# Fitting an antibody to a polar site on aspartate kinase

A surface of mixed charges, hydroxyl groups and exposed backbone is difficult to bind, because each polar group that gives up water needs a well-placed partner in return. An antibody Fv faced such a site on aspartate kinase from Alphaproteobacteria. All structures and binding outcomes here were predicted by computation, and none was measured.

Target sequence: MPHAINLRAVPGVFSVARLSPDATLPAWFDGPGFSAMVRSDDELTLVCLQDRVPTTVEVEPNWRCLRSLGPIPFNATGILQSLIQPISEQGIGVFVLCTFDGEHILVPEKDWDKAAVSLQEAGHVFVS

Starting Fv: VH: QVQLQESGPGLVKPSETLSLTCTVSGFTDKHFVIHWVRQAPGKGLEWLGVIFSNGTIKYNTPFTSRLTISVDTSKNQFSLKLSSVTAADTAVYYCARVESGLLLHWGQGTLVTVSS VL: EIVLTQSPDFQSVTPKEKVTITCRASQSVRVELHWYQQKPDQSPKLLIKHASESLSGIPSRFSGSGSGTDFTLTINSLEAEDAATYYCQQDDIYPSTFGQGTKLEIK

Backbone model:
Amino acid sequence: MPHAINLRAVPGVFSVARLSPDATLPAWFDGPGFSAMVRSDDELTLVCLQDRVPTTVEVEPNWRCLRSLGPIPFNATGILQSLIQPISEQGIGVFVLCTFDGEHILVPEKDWDKAAVSLQEAGHVFVS
Amino acid sequence: QVQLQESGPGLVKPSETLSLTCTVSGFTDKHFVIHWVRQAPGKGLEWLGVIFSNGTIKYNTPFTSRLTISVDTSKNQFSLKLSSVTAADTAVYYCARVESGLLLHWGQGTLVTVSS
Amino acid sequence: EIVLTQSPDFQSVTPKEKVTITCRASQSVRVELHWYQQKPDQSPKLLIKHASESLSGIPSRFSGSGSGTDFTLTINSLEAEDAATYYCQQDDIYPSTFGQGTKLEIK
Repeated sequence: MPHAINLRAVPGVFSVARLSPDATLPAWFDGPGFSAMVRSDDELTLVCLQDRVPTTVEVEPNWRCLRSLGPIPFNATGILQSLIQPISEQGIGVFVLCTFDGEHILVPEKDWDKAAVSLQEAGHVFVS
Repeated sequence: QVQLQESGPGLVKPSETLSLTCTVSGFTDKHFVIHWVRQAPGKGLEWLGVIFSNGTIKYNTPFTSRLTISVDTSKNQFSLKLSSVTAADTAVYYCARVESGLLLHWGQGTLVTVSS
Repeated sequence: EIVLTQSPDFQSVTPKEKVTITCRASQSVRVELHWYQQKPDQSPKLLIKHASESLSGIPSRFSGSGSGTDFTLTINSLEAEDAATYYCQQDDIYPSTFGQGTKLEIK
């Protein structure tokens, strides 16, 4: 049985910013709305509302965000695949963050309507 | 140690195209943000535009019709072209590289004089 | 476009004195305002980032404060080598803009 996941559009337009791995967390990252920070040996990645990111920061701009709504057990399989596969079949690239409670999937703003239709055709439901 | 060096013709005639090159060395990271800034003699700093490693380019509004910024990544060379120049375009031209979201590394600048 | 207005345009100062330079933005730039020093025939050098944050290698006599629209650069005990032109810069909103500059000279 394919998974039917409840989805919500997250308000706003997002950027994926890149800083050096040694950078301190900038003050502009702090604020309301969805955000994520990932630090590795090679980079510091910050995801936040686009308007918070200064003009000098290297970004991939213009993302919309959807989230999966739980509950989704940690041991469930195929959840992420069922979400990204319909989008990938349309040739749309995504940026994915998997968290304790589920997934946040960034889709290019220009591709949002096409991605949303593809998810609905795959059986997923956008709730209000 | 990151170093930037601007080079260009020094003298350009009115109505012609100003062409500059910024060569970046000491740089091993393929991610970059390079800004161009100019300064007319005795005047303040004027931001011209920026190029990002992902191909994004932004220009300051007065220059959108005349300014072209580009990169040759195989040579770590950044180019600025400003068409239809006048005496008002006489300035020292700087390139600057971003580090941690700040214009930390500046070239020494190159003076371009627009004169008949 | 965000206009940054510095005050004063020019000041003749005596060593050991405290110097205050202001920068006022035409709209909020949050804390995305930075201060540069430029000595004659040199490129600008970043002094203060994000309104008030120090950088390695910059003398502690330089400090910054402010947020939103009103910002201040302070040189607590001026030295002769501080004779230069000082610029504020905002990078919050395209296009990035600079203040008109403040020239400090030694009496």

Residues are numbered sequentially along each chain. Each variant was compared with the parent, meaning the best design up to that point.

## The rim and the threonine loop

The variant combining heavy-chain D29N with light-chain R30Y/D92N was expected to be a weaker binder. In the parent, heavy-chain Asp29 formed a salt bridge with target Arg18, while light-chain Arg30 lay against target Arg52 and hydrogen-bonded to its backbone. Light-chain Asp92 only grazed target Pro54 and Thr55. The variant could not be placed reliably, so lost charge pairing and a lost backbone bond were only possible explanations.

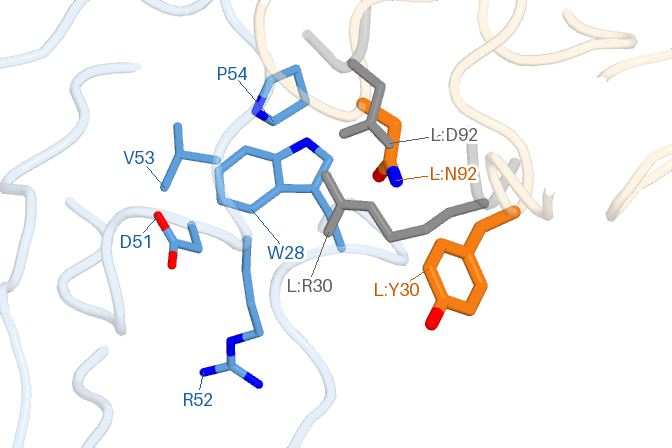
Light-chain R30Y/D92N near target Arg52 and Pro54, with old side chains in gray, new ones in orange and target residues in blue. Dashes in these pictures mark polar contacts in a single prediction; the discussion ignores those that don't recur across predictions.

Heavy-chain N54T with light-chain D91N also gave weaker predicted binding. Heavy-chain Asn54 had hydrogen-bonded to target Glu60 and the backbone of Val59, and light-chain Asp91 to target Thr55 and Thr56. No dependable pose emerged. Threonine's shorter reach or the loss of aspartate's charge could have disturbed these bonds.

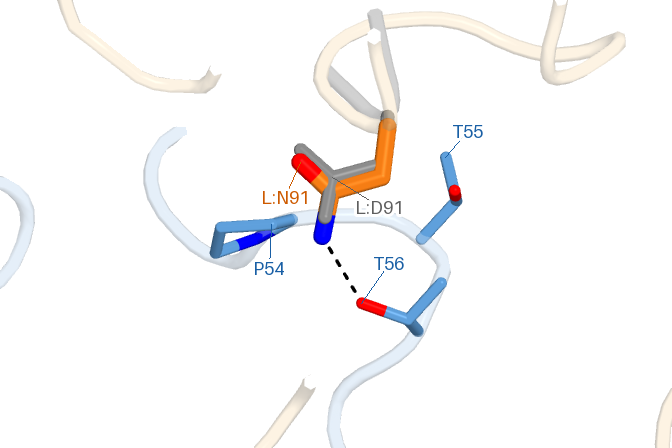
Light-chain D91N beside target Pro54, Thr55 and Thr56.

Pairing heavy-chain H31I with light-chain R30G was expected to weaken binding. Heavy-chain His31 had rested against target Arg18 and hydrogen-bonded to it. Isoleucine's side chain cannot form that bond, and glycine has nothing to extend toward target Arg52. Either loss may have contributed, although the binding geometry was uncertain.

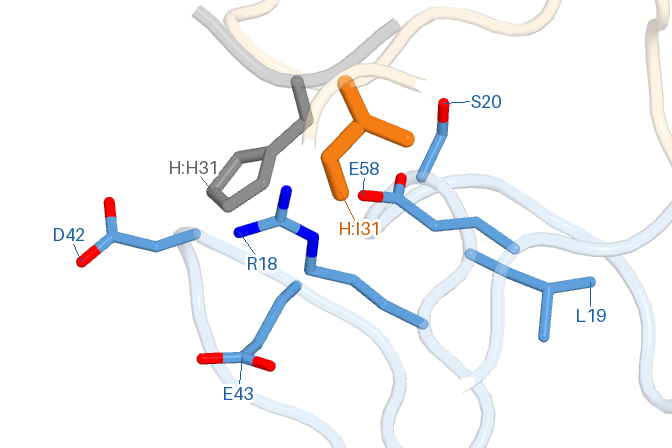
Heavy-chain H31I near target Arg18, Ser20 and Glu58.

Heavy-chain H31F with light-chain E32D/D91N produced a weaker predicted binder, with no clear pose. Light-chain Glu32 had leaned on target Pro54, which the shorter aspartate might not reach. The other substitutions altered the hydrogen-bonding partners of target Arg18 and Thr56, so the cause could not be isolated.

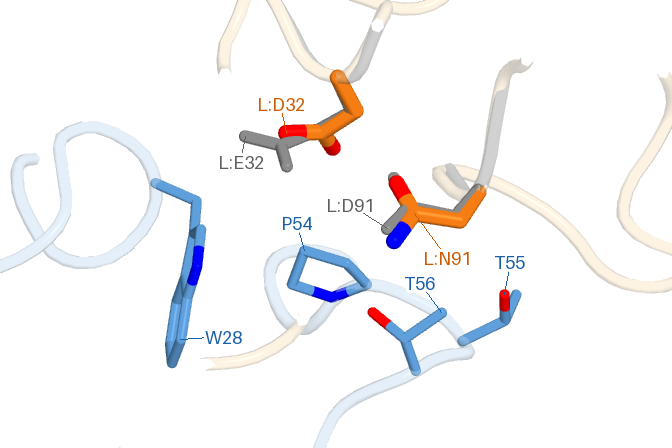
Light-chain E32D/D91N near target Pro54, Thr55 and Thr56, with the variant overlaid on the parent's pose.

## Around target Glu58 and Glu60

Weaker binding was expected from heavy-chain F52A/G101L with light-chain R30Q. In the parent, heavy-chain Phe52 lay against target Glu58, and the backbone of heavy-chain Gly101 hydrogen-bonded to target Thr56. Alanine removed the aromatic surface, leucine may have crowded the backbone contact, and glutamine lacked arginine's reach. No trustworthy model of the complex was available to distinguish these effects.

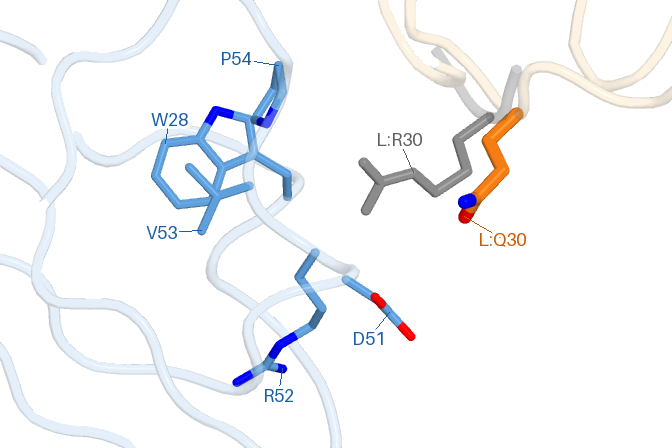
Light-chain R30Q near target Asp51 and Arg52, superimposed on the parent's pose.

With heavy-chain N54I and light-chain Y94T, predicted binding was about unchanged, and the parent was retained. Heavy-chain Ile54 rested on target Glu60 in place of asparagine's hydrogen bonds. Light-chain Thr94 only brushed target Thr55, where tyrosine had provided packing and a hydrogen bond to the backbone. Those original contacts appeared dispensable, unless the new packing offset their loss.

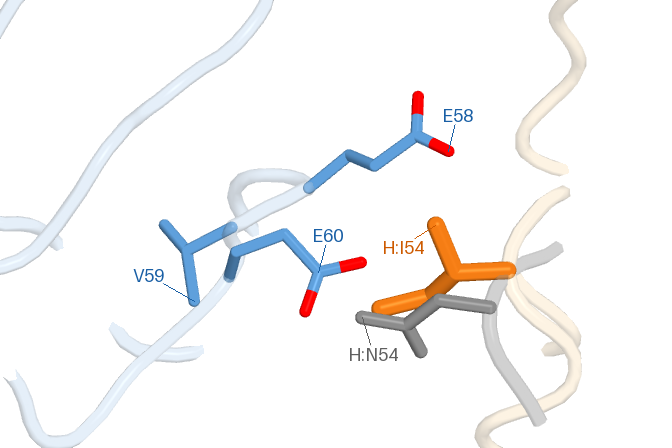
Heavy-chain N54I beside target Glu58, Val59 and Glu60.

The variant carrying heavy-chain H31E/V33T and light-chain R30L was expected to be a weaker binder, and its placement was unresolved. Glutamate could in principle pair with target Arg18. Any such benefit may have been outweighed by changing heavy-chain Val33, which had touched target Glu58, or by leucine's inability to hydrogen-bond to target Arg52 through its side chain.

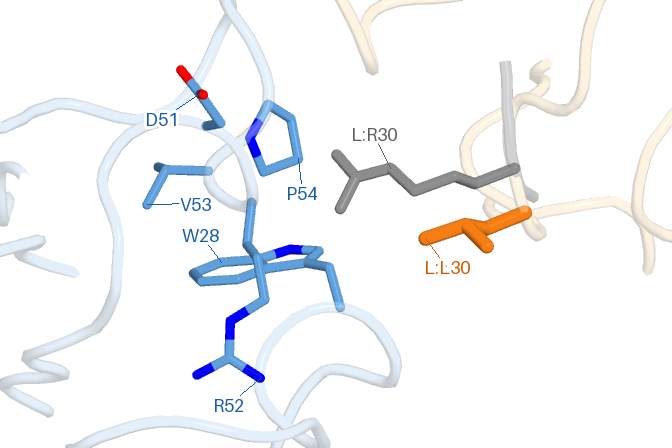
Light-chain R30L near target Trp28, Arg52 and Pro54.

## The heavy-chain CDR3 loop

Heavy-chain S100D was expected to make a stronger binder, and this variant became the parent. Serine had hydrogen-bonded to target Ser20. Aspartate kept that interaction and also engaged the same residue's backbone. Its branched carboxylate probably suited this loop because it could accept hydrogen bonds from a hydroxyl and a backbone amide together.

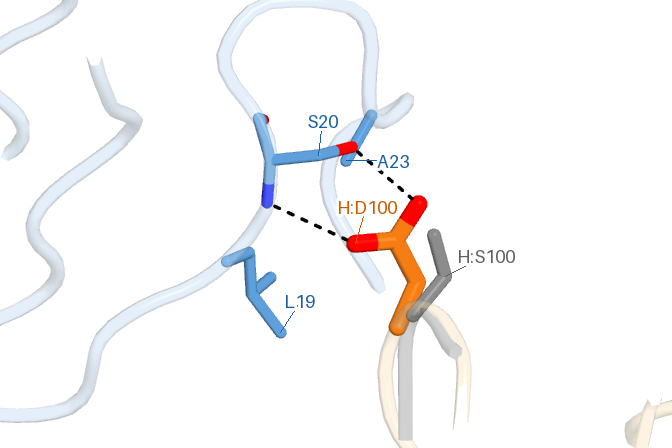
Heavy-chain S100D beside target Leu19, Ser20 and Ala23.

Adding heavy-chain H35A/G101R and light-chain R30N gave a far weaker predicted binder that could not be positioned reliably. Heavy-chain His35 only skimmed target Thr56 in this parent, whereas heavy-chain Gly101 still bonded to it. A bulky arginine may have disrupted that close approach, and asparagine may have fallen short of target Arg52.

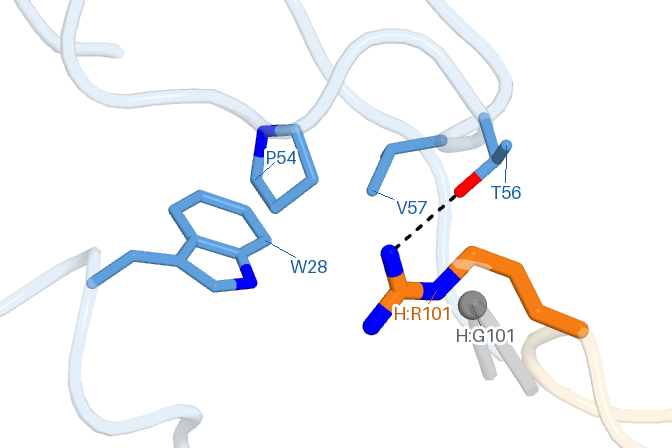
Heavy-chain G101R near target Trp28, Pro54, Thr56 and Val57.

## The light-chain CDR1 loop

On its own, light-chain E32G was expected to weaken binding greatly. Glycine removed the side chain that had lain against target Pro54, and no convincing pose remained. Glutamate's methylene groups may have supplied useful packing against the proline ring, although glycine could also have loosened the antibody loop.

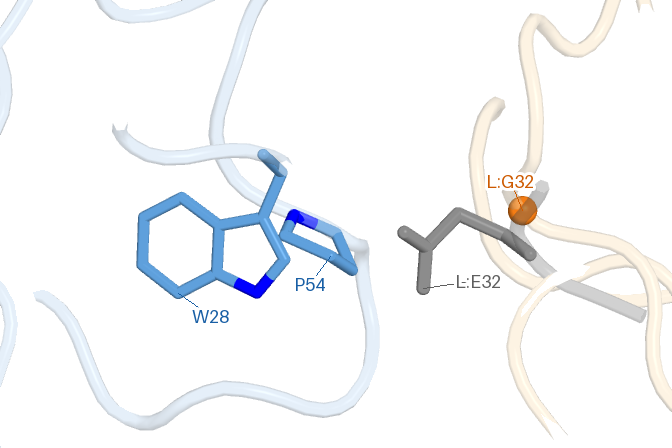
Light-chain E32G beside target Trp28 and Pro54.

For heavy-chain H31G with light-chain R30Y, the prediction was a much weaker binder. Heavy-chain His31 in this parent packed against and hydrogen-bonded to target Arg18 and Glu58. The variant's pose was uncertain, but glycine presumably gave up those contacts, and tyrosine may have been a poor replacement for arginine at target Arg52.

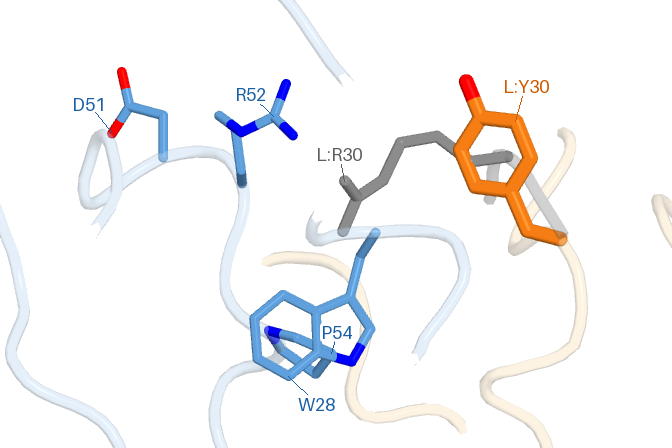
Light-chain R30Y near target Trp28, Asp51 and Arg52.

Light-chain R30G alone was expected to yield a far weaker binder. Although it gave no reliable pose, it isolated a position previously changed only in combination. Arginine's long side chain and hydrogen-bond donors seemed well matched to target Arg52 and its backbone, consistent with the setbacks in every variant that replaced it.

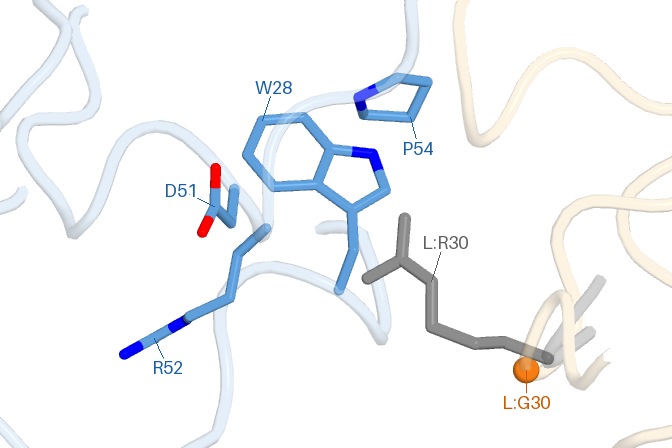
Light-chain R30G near target Asp51, Arg52 and Pro54.

## Heavy-chain CDR1 and the edges of the site

The heavy-chain H31D/E99Q/L103F variant was expected to be a stronger binder and was carried forward. Heavy-chain Asp31 formed a salt bridge with target Arg18, replacing histidine's hydrogen bonds to Arg18 and Glu58. Heavy-chain Gln99 and Phe103 lightly touched target Ser20 and Thr56, respectively, where their predecessors had made no persistent contact.

Elsewhere, the backbones of heavy-chain Ser53 and Asn54 gained hydrogen bonds to target Glu58, and heavy-chain Asp100 settled against target Leu19. Heavy-chain Asn54 lost its bond to target Val59, as did light-chain Tyr94 to target Thr55. The new charge pair was a plausible contributor, but none of these substitutions was tested alone.

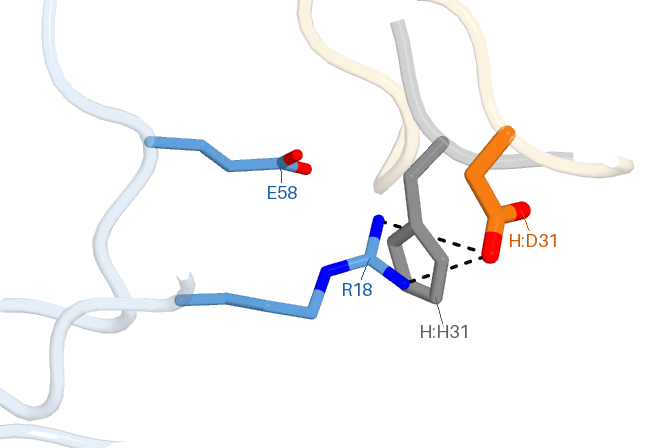
Heavy-chain H31D beside target Arg18 and Glu58.

Combining heavy-chain D29S with light-chain S96V gave a stronger predicted binder, and both substitutions were kept. Heavy-chain Asp29 no longer held a stable target contact in the parent, and serine made none either. Light-chain Val96 just reached target Thr55 and Thr56, where serine had lacked a lasting contact. These small differences did not clearly explain the gain.

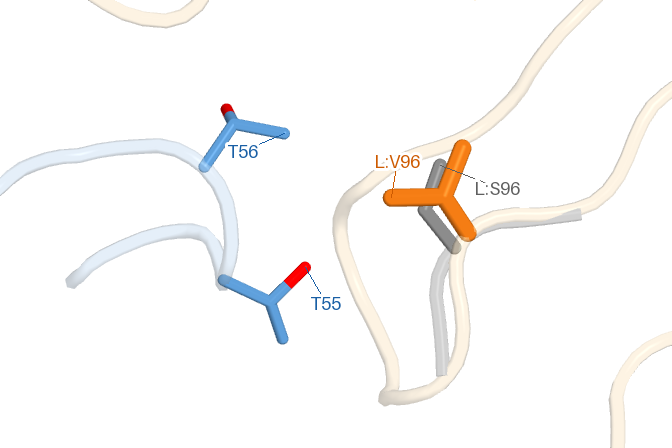
Light-chain S96V beside target Thr55 and Thr56.

## The whole interface

The best design carried heavy-chain D29S/H31D/E99Q/S100D/L103F and light-chain S96V. It was expected to be a far stronger binder than the starting Fv, and its interface was modelled with confidence.

Final Fv: VH: QVQLQESGPGLVKPSETLSLTCTVSGFTSKDFVIHWVRQAPGKGLEWLGVIFSNGTIKYNTPFTSRLTISVDTSKNQFSLKLSSVTAADTAVYYCARVQDGLFLHWGQGTLVTVSS VL: EIVLTQSPDFQSVTPKEKVTITCRASQSVRVELHWYQQKPDQSPKLLIKHASESLSGIPSRFSGSGSGTDFTLTINSLEAEDAATYYCQQDDIYPVTFGQGTKLEIK

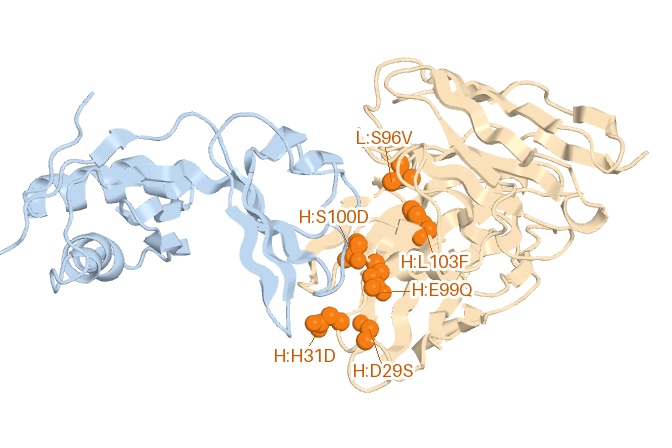
The final complex, with the target in pale blue, the binder in pale orange and side chains that differ from the start as orange spheres.

On the heavy chain, the predictions favored aspartate at position 100 for target Ser20 and, less directly, aspartate at position 31 for target Arg18. On the light chain, they favored a long hydrogen-bond donor, Arg30, at target Arg52, and a side chain with the reach of Glu32 at target Pro54.

The rest of the modelled interface held target Thr55 and Thr56 through light-chain Asp91 and heavy-chain His35 and Gly101. Target Glu58 and Glu60 were met by aromatic packing and hydrogen bonds from heavy-chain Phe52, Ser53 and Asn54. Heavy-chain position 54 and light-chain position 94 tolerated a joint change.

The predictions argued most clearly against reducing light-chain Arg30 or Glu32 to glycine. Enlarging heavy-chain Gly101, trimming heavy-chain Phe52 and neutralizing light-chain Asp91 also looked unfavorable, though each was tried only alongside other substitutions.